# Reshaping a nanobody interface against a restriction endonuclease

The target is a restriction endonuclease from Oxalobacteraceae, or possibly one domain of it, and the binder is a 118-residue nanobody. Every structure and binding effect described here is inferred by computation, not observed in an experiment.

Target sequence: MSLKKLRQLRRQAFEKQNHLCYYCKLPMWEQDQQQFARGQGVPARLVKYGRCTAEHLVARKDGGRDLPENIVAACLWCNASRHRGRQHCAPDPTAYKTRVSQLVGQGIWHPVIASKLARALT

Starting nanobody: QVQLVESGGGLVQPGGSLRLSCVASGFTSSLYVDNWFRQAPGKEREFVAGVYSYNNYTYYADSVKGRFTVSRDDAKNTVYLQMNSLKPEDTGVYYCKRFDVRADEDLWGQGTQVTVSS

Backbone model:
């Protein structure tokens, strides 16, 4: 499967998700990080964490395929955090989404994007 | 009950302009994202433009950048799509969609037909 197809699936998910991260619901960008940083008021050094990434709900090595039902758009922060730690075992995507939502509500998840949307969610 | 109603569609010649409106009624949340989508016959629905309610940040599909402008009027709970320099490729049914961030819920309008033909 080509990287072009994976990017297409990510873009489709990104559009369906209103340009918001599947997990934390914060805004994401795909290509123009400078425009995003200015428009969202995010410091240039931190804007990378809002980058839209392709997230496999079921990992490929666990049998996950590059299909619309298995690919969501997640910001770099949430994607990297889900896969950090245990090499072969990411948290269940539903449980992870619930935990991230809880932490966002407490104001302690994604401190690198300080936007009105992030504060409104807390 | 929350409803989105699109209007402003019609028949227009290439190079012409139209302004679409999407009026939201019964909606009480202040945290939402409005998007315009369009669907040509036999094709999948495609993203056109969007706007965030909390800071009015706008974003566009590459195919419409520089020609289309999305805007909001909070007092009327209305989102607009100004379409200039219209092309036959812009023909389709245009839908507004509002995502309520707190409810985690998409709401769709019924659509309005835009036809660009000489």
């Amino acid at each position: 499967m080509s990287l072009k197809k994976l990017r297409q699936l990510r873009r489709q998910a990104f559009e369906k998700q209103n340009h918001l991260c599947y997990y934390c619901k914060l805004p994401m960008w795909e290509q123009d990080q400078q425009q995003f940083a200015r428009g969202q008021g995010v410091p240039a050094r931190l804007v990378k964490y809002g980058r839209c990434t392709a997230e496999h709900l079921v990992a490929r090595k666990d049998g996950g395929r590059d299909l619309p039902e298995n690919i969501v758009a997640a910001c770099l922060w949430c994607n990297a955090s889900r896969h950090r730690g245990r090499q072969h075992c990411a948290p269940d995507p539903t449980a992870y989404k619930t935990r991230v939502s809880q932490l966002v509500g407490q104001g302690i998840w994604h401190p690198v994007i300080a936007s009105k949307l992030a504060r409104a969610l807390t | 009950q929350v409803q989105l109603v699109e209007s402003g569609g019609g028949l227009v010649q290439p190079g012409g302009s139209l302004r679409l409106s999407c009026v939201a009624s019964g909606f009480t949340s202040s945290l939402y994202v409005d998007n315009w989508f369009r669907q040509a016959p036999g094709k999948e629905r495609e993203f056109v433009a969007g706007v965030y309610s909390y800071n009015n940040y706008t974003y566009y599909a590459d195919s419409v950048k520089g020609r289309f402008t999305v805007s909001r009027d909070d007092a009327k709970n209305t989102v607009y799509l100004q379409m200039n320099s219209l092309k036959p490729e812009d023909t389709g049914v245009y839908y507004c969609k509002r995502f309520d961030v707190r409810a985690d819920e998409d709401l769709w309008g019924q659509g309005t037909q835009v036809t660009v033909s000489s």

Residues are numbered sequentially along each chain, not by an antibody scheme.

The nanobody gathers around a target loop carrying Asn18, His19 and Leu20. Binder Asn35, Lys97 and Asp106 hydrogen-bond to Asn18, while binder Val33 and Phe99 rest against Asn18 and Leu20. CDR2 stretches from this loop to the target helices bearing Gln40 and Leu117. Binder Leu31 and Arg102 reach the target's C-terminal helix, and framework Phe47 lies against target Glu15 and His19.

Each mutant is made from, and compared with, the working design, meaning the best one so far.

## Aromatic side chains of CDR3 and CDR2

F99L is predicted to bind far more weakly. In CDR3, Phe99 covers target Asn18 and Leu20, and with leucine there the nanobody has no reliable placement. Leucine is still hydrophobic, so the broad, flat ring may be what this spot needs.

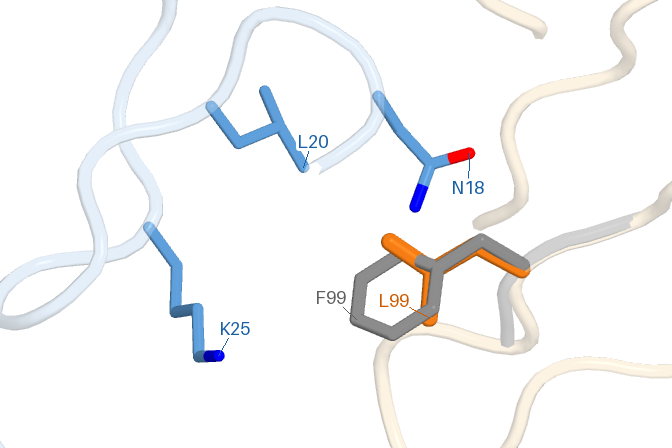
F99L overlaid on the earlier pose near target Asn18 and Leu20, with the old side chain gray, the new one orange and target residues blue. These views use one predicted model apiece and draw its polar contacts as dashes; the description keeps to bonds found in a majority of the models.

Y57R ranks much worse. Tyr57 of CDR2 lies against target Gly39, where the lack of a side chain lets a ring approach the helix backbone. Flexible, charged arginine probably suits that surface poorly, and no dependable pose emerges.

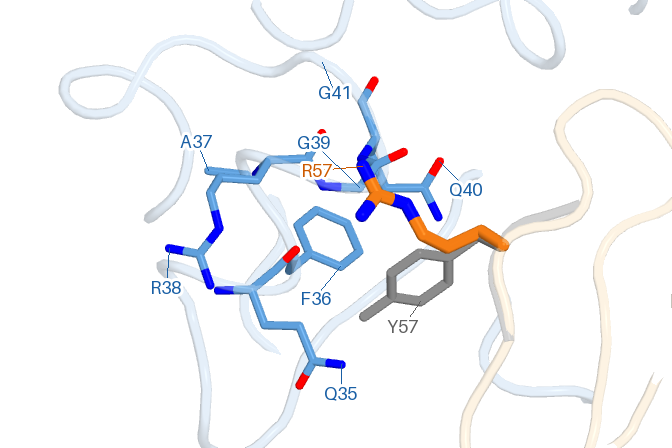
Y57R overlaid on the earlier pose near target Phe36, Gly39 and Gln40.

With F99P, predicted binding is far weaker, and the complex is uncertain. Proline cannot span target Asn18 and Leu20 as phenylalanine does, and it may also distort the CDR3 backbone.

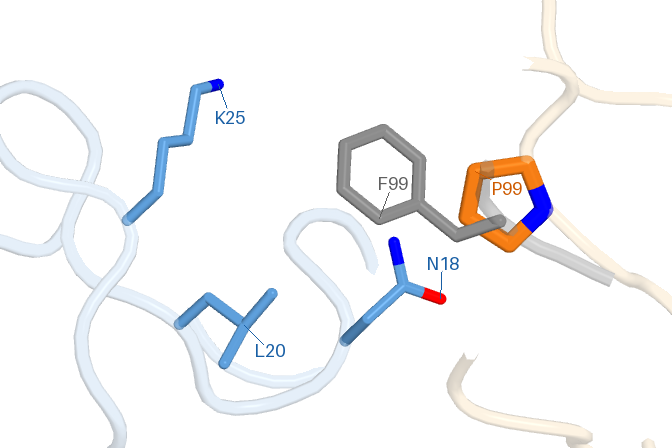
F99P overlaid on the earlier pose near target Asn18, Leu20 and Lys25.

Y52T ranks worse. Tyr52 in CDR2 touches target Leu20 and Pro27, a nonpolar patch. Threonine is probably too short to reach it, although the mutant's placement is too doubtful to confirm this.

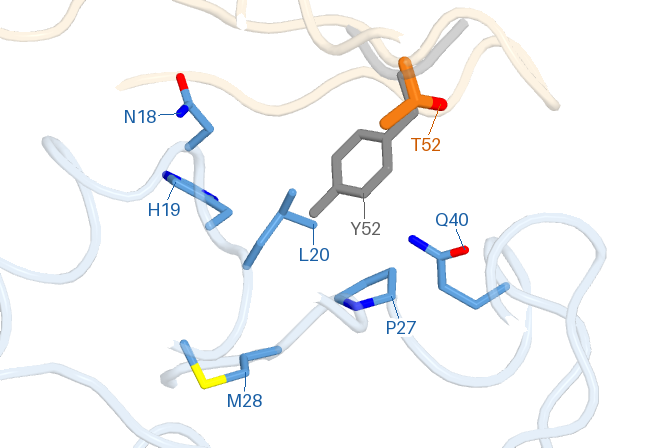
Y52T overlaid on the earlier pose near target Leu20 and Pro27.

The Y59S mutant is predicted to bind more weakly. Tyr59, also in CDR2, leans on target His19. Serine gives no convincing pose, plausibly because it removes the ring that meets the histidine.

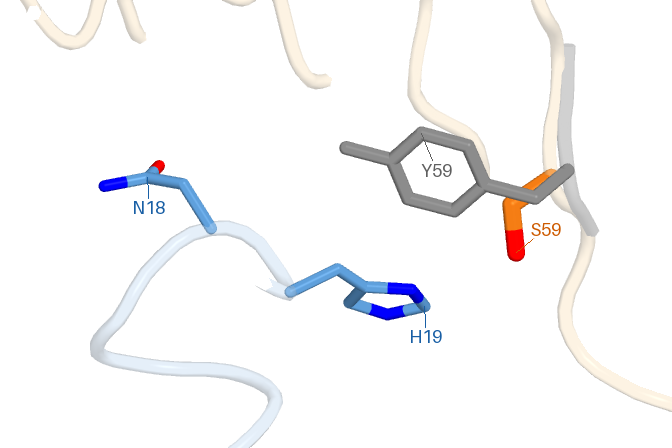
Y59S overlaid on the earlier pose near target Asn18 and His19.

## Polar contacts and neighbouring packing

D106N ranks far worse. Asp106 in CDR3 hydrogen-bonds to target Asn18, and the mutant cannot be placed with confidence. Asparagine is nearly the same size and can still form hydrogen bonds, so the contacts do not explain so large a drop.

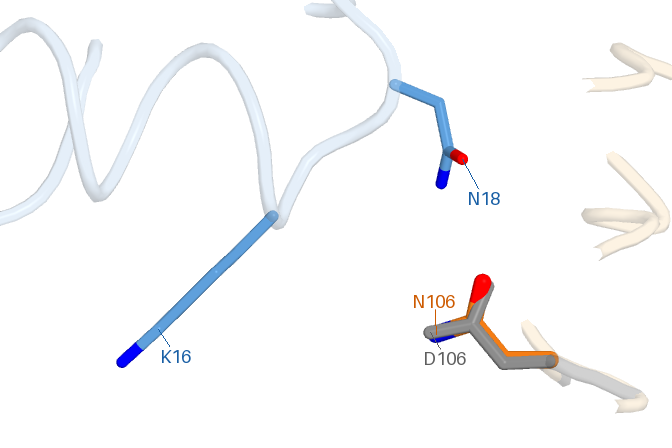
D106N overlaid on the earlier pose near target Lys16 and Asn18.

For Y54M, much weaker binding is predicted. Tyr54 of CDR2 hydrogen-bonds to target Gln40 and rests against Lys116 and Leu117. Methionine leaves the binding mode unresolved, perhaps because a flexible chain fills this space less well than a rigid ring.

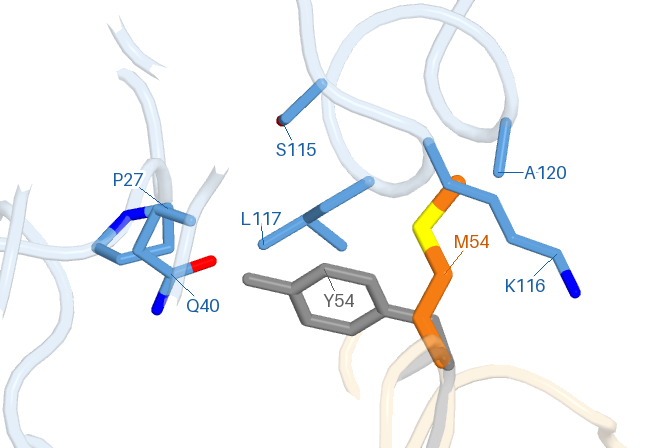
Y54M overlaid on the earlier pose near target Gln40, Lys116 and Leu117.

D104Q also ranks much worse. Asp104 in CDR3 forms salt bridges with the target's Lys25 and Lys97. Neutral glutamine cannot balance those positive charges, a likely reason why no credible complex is found.

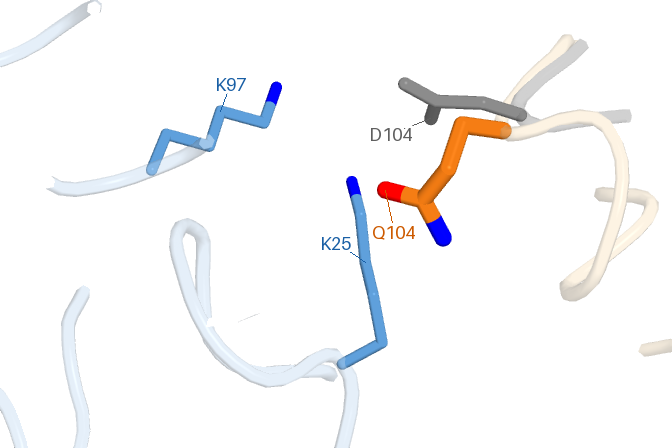
D104Q overlaid on the earlier pose near target Lys25 and Lys97.

V33I is predicted to bind more weakly. Val33 of CDR1 fits against target Asn18 and Leu20. Isoleucine adds only one carbon, yet its pose is uncertain, which suggests there is little spare room here.

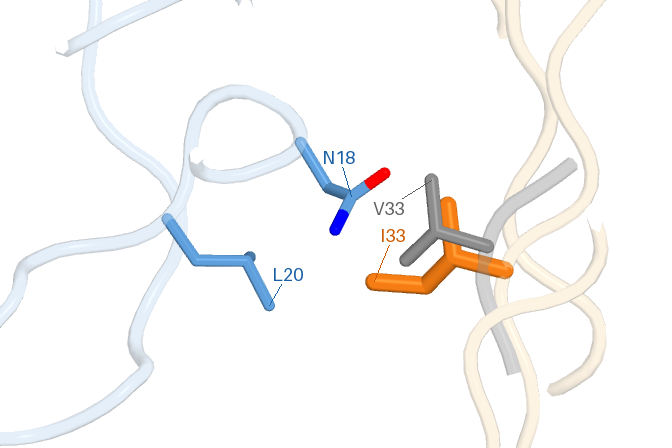
V33I near target Asn18 and Leu20.

N55Y ranks far below the working design. Asn55 in CDR2 hydrogen-bonds to target Gln40, amide to amide. The mutant has no trustworthy pose, and the much longer tyrosine probably cannot keep that bond without crowding its neighbours.

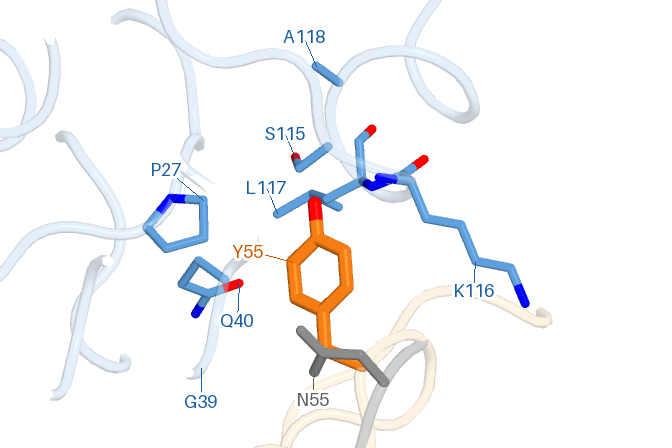
N55Y overlaid on the earlier pose near target Gln40, Lys116 and Leu117.

N35F is expected to bind far more weakly. Asn35 of CDR1 is one of the hydrogen-bond partners of target Asn18. Phenylalanine puts a nonpolar group where a polar one was, which may be why the nanobody finds no clear seat.

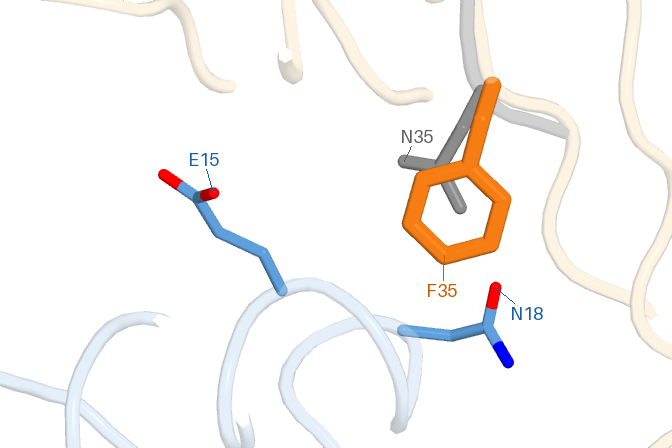
N35F overlaid on the earlier pose near target Glu15 and Asn18.

The Y52R mutant ranks much worse, and its placement is unreliable. Arginine has the reach that threonine lacks, but it brings a charge to the patch formed by target Leu20 and Pro27. Length alone does not seem to be enough.

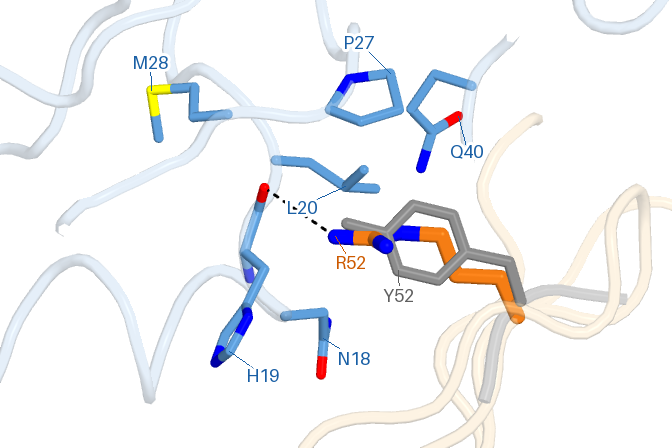
Y52R near target His19, Leu20 and Pro27.

L31F is predicted to bind more weakly. Leu31 in CDR1 nestles against target Ala120 and Leu121 on the C-terminal helix. Phenylalanine keeps the hydrophobic character but yields no firm pose, so its larger, stiffer shape may be the problem. The starting sequence is still the working design.

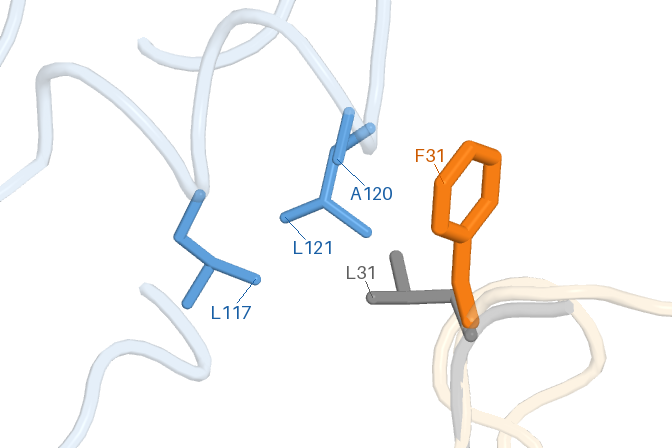
L31F near target Leu117, Ala120 and Leu121.

## The CDR2 tyrosines

Y59F is predicted to bind more tightly and becomes the working design. Phe59 lies against target His19 just as Tyr59 does, and only the hydroxyl is gone. Taken with Y59S, this suggests that the ring is the useful part. The hydroxyl may cost something to bury, but the unchanged contact does not itself explain the gain.

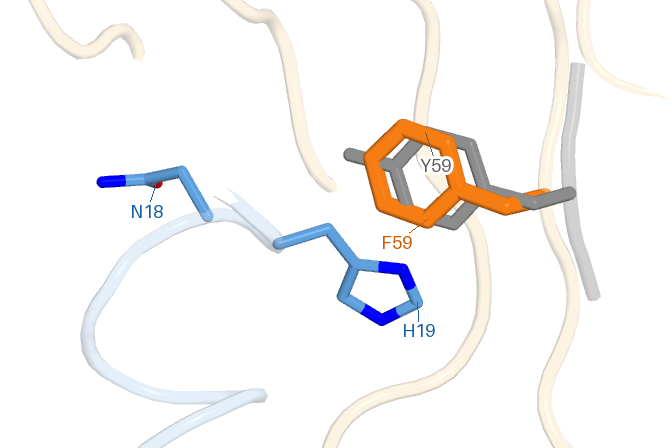
Y59F near target Asn18 and His19.

Y54F ranks about the same as the working design and is not kept. Tyr54 here hydrogen-bonds to target Gln40 and touches Leu117. Phe54 gives up the bond, retains Leu117 and adds contact with Pro27, an apparently even trade. Since methionine fares so poorly, the ring seems to matter more than the hydroxyl.

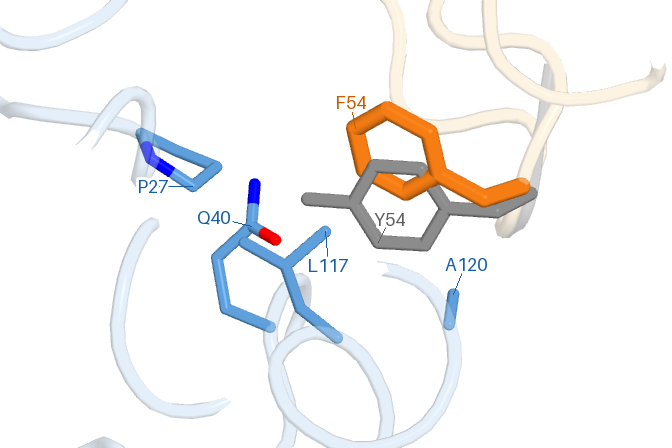
Y54F near target Pro27, Gln40 and Leu117.

Y52M ranks better and is carried forward alongside Y59F. In the design it replaces, Tyr52 hydrogen-bonds to the backbone of target His19 and touches Leu20, Pro27 and Gln40. Met52 keeps only Pro27, so the advantage is not a matter of making more contacts. Methionine is longer than threonine, uncharged unlike arginine and more pliable than tyrosine, which may let it settle on the proline while its neighbours adjust.

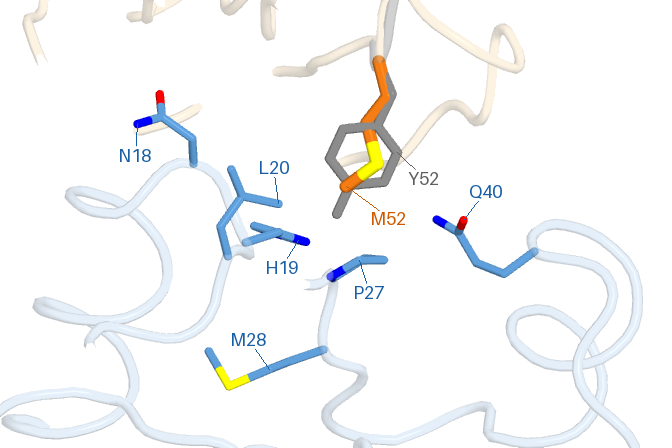
Y52M near target His19, Leu20, Pro27 and Gln40.

## Around target Asn18

D106S leaves predicted binding essentially unchanged and is not adopted. In the working design, Asp106 only grazes target Lys16 and Asn18, and Ser106 makes no consistent contact, so there seems little to lose. D106N was made in the starting design, where Asp106 forms a hydrogen bond. The different backgrounds may account for the contrast, though that remains uncertain.

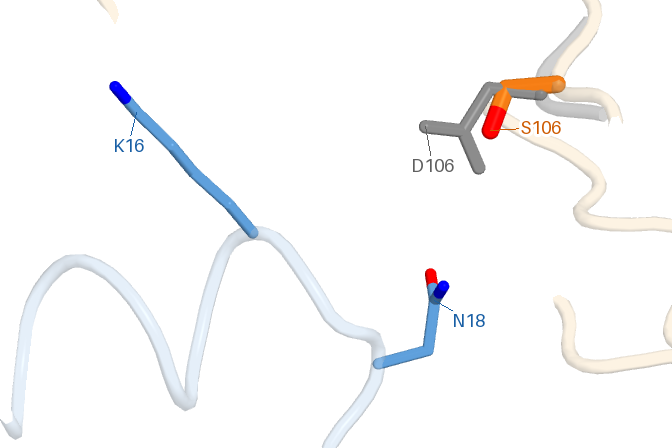
D106S near target Lys16 and Asn18.

N35L is predicted to bind much more weakly. Asn35 still hydrogen-bonds to target Asn18, and with leucine the binding mode becomes doubtful. Leucine is close to asparagine in size, so this result and N35F together point to the loss of the polar amide more than to bulk alone.

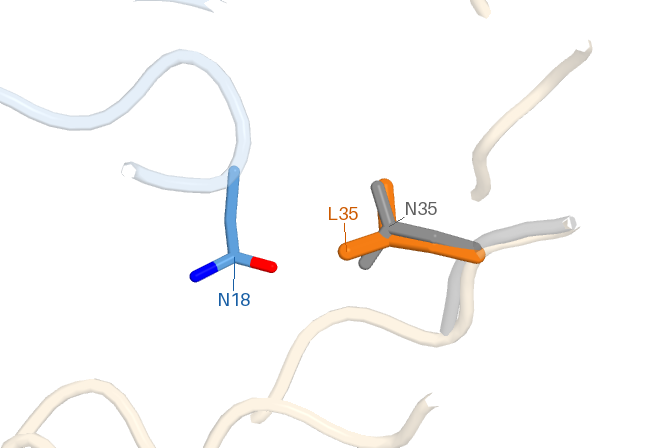
N35L overlaid on the earlier pose near target Asn18.

## The resulting design

The best design overall is Y52M+Y59F. It ranks far better than the start, and its modelled interface is moderately confident. Both substitutions lie in CDR2, and each improves the ranking when introduced on its own step.

Final nanobody: QVQLVESGGGLVQPGGSLRLSCVASGFTSSLYVDNWFRQAPGKEREFVAGVMSYNNYTFYADSVKGRFTVSRDDAKNTVYLQMNSLKPEDTGVYYCKRFDVRADEDLWGQGTQVTVSS

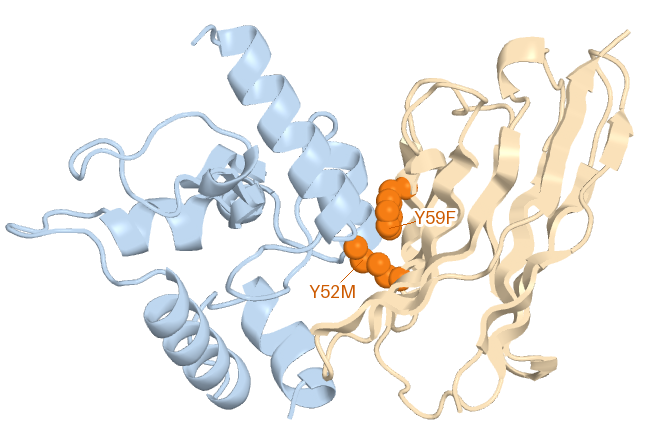
The whole final complex, with the target pale blue, the binder pale orange and the Y52M and Y59F side chains as orange spheres.

## What this target wants from a binder

The predictions favor a close, partly polar fit around target Asn18. Binder Asn35 and Lys97 supply hydrogen bonds, while compact Val33 and aromatic Phe99 cover Asn18 and Leu20. They also favor a negative charge at binder position 104, facing the target's Lys25 and Lys97.

Along CDR2, the preferred pattern is a flexible, nonpolar methionine at 52 against target Pro27, and phenylalanine at 59 against His19. Position 54 appears to need an aromatic ring near target Leu117, with or without a hydroxyl. Asn55 is best kept for its bond to target Gln40, and Tyr57 for its fit against Phe36, Gly39 and Gln40. In CDR1, leucine at 31 suits the target's C-terminal helix. Binder Phe47 and Arg102 also contact the target, but are untested.

The predictions argue against hydrophobic replacements for binder Asn35, extra bulk at 31, 33 or 55, arginine at 52 or 57, a short side chain at 52, and loss of the rings at 54, 59 or 99. Position 106 accepts serine once it sits at the fringe of the interface, but asparagine ranks poorly in the starting design, so changes there call for caution.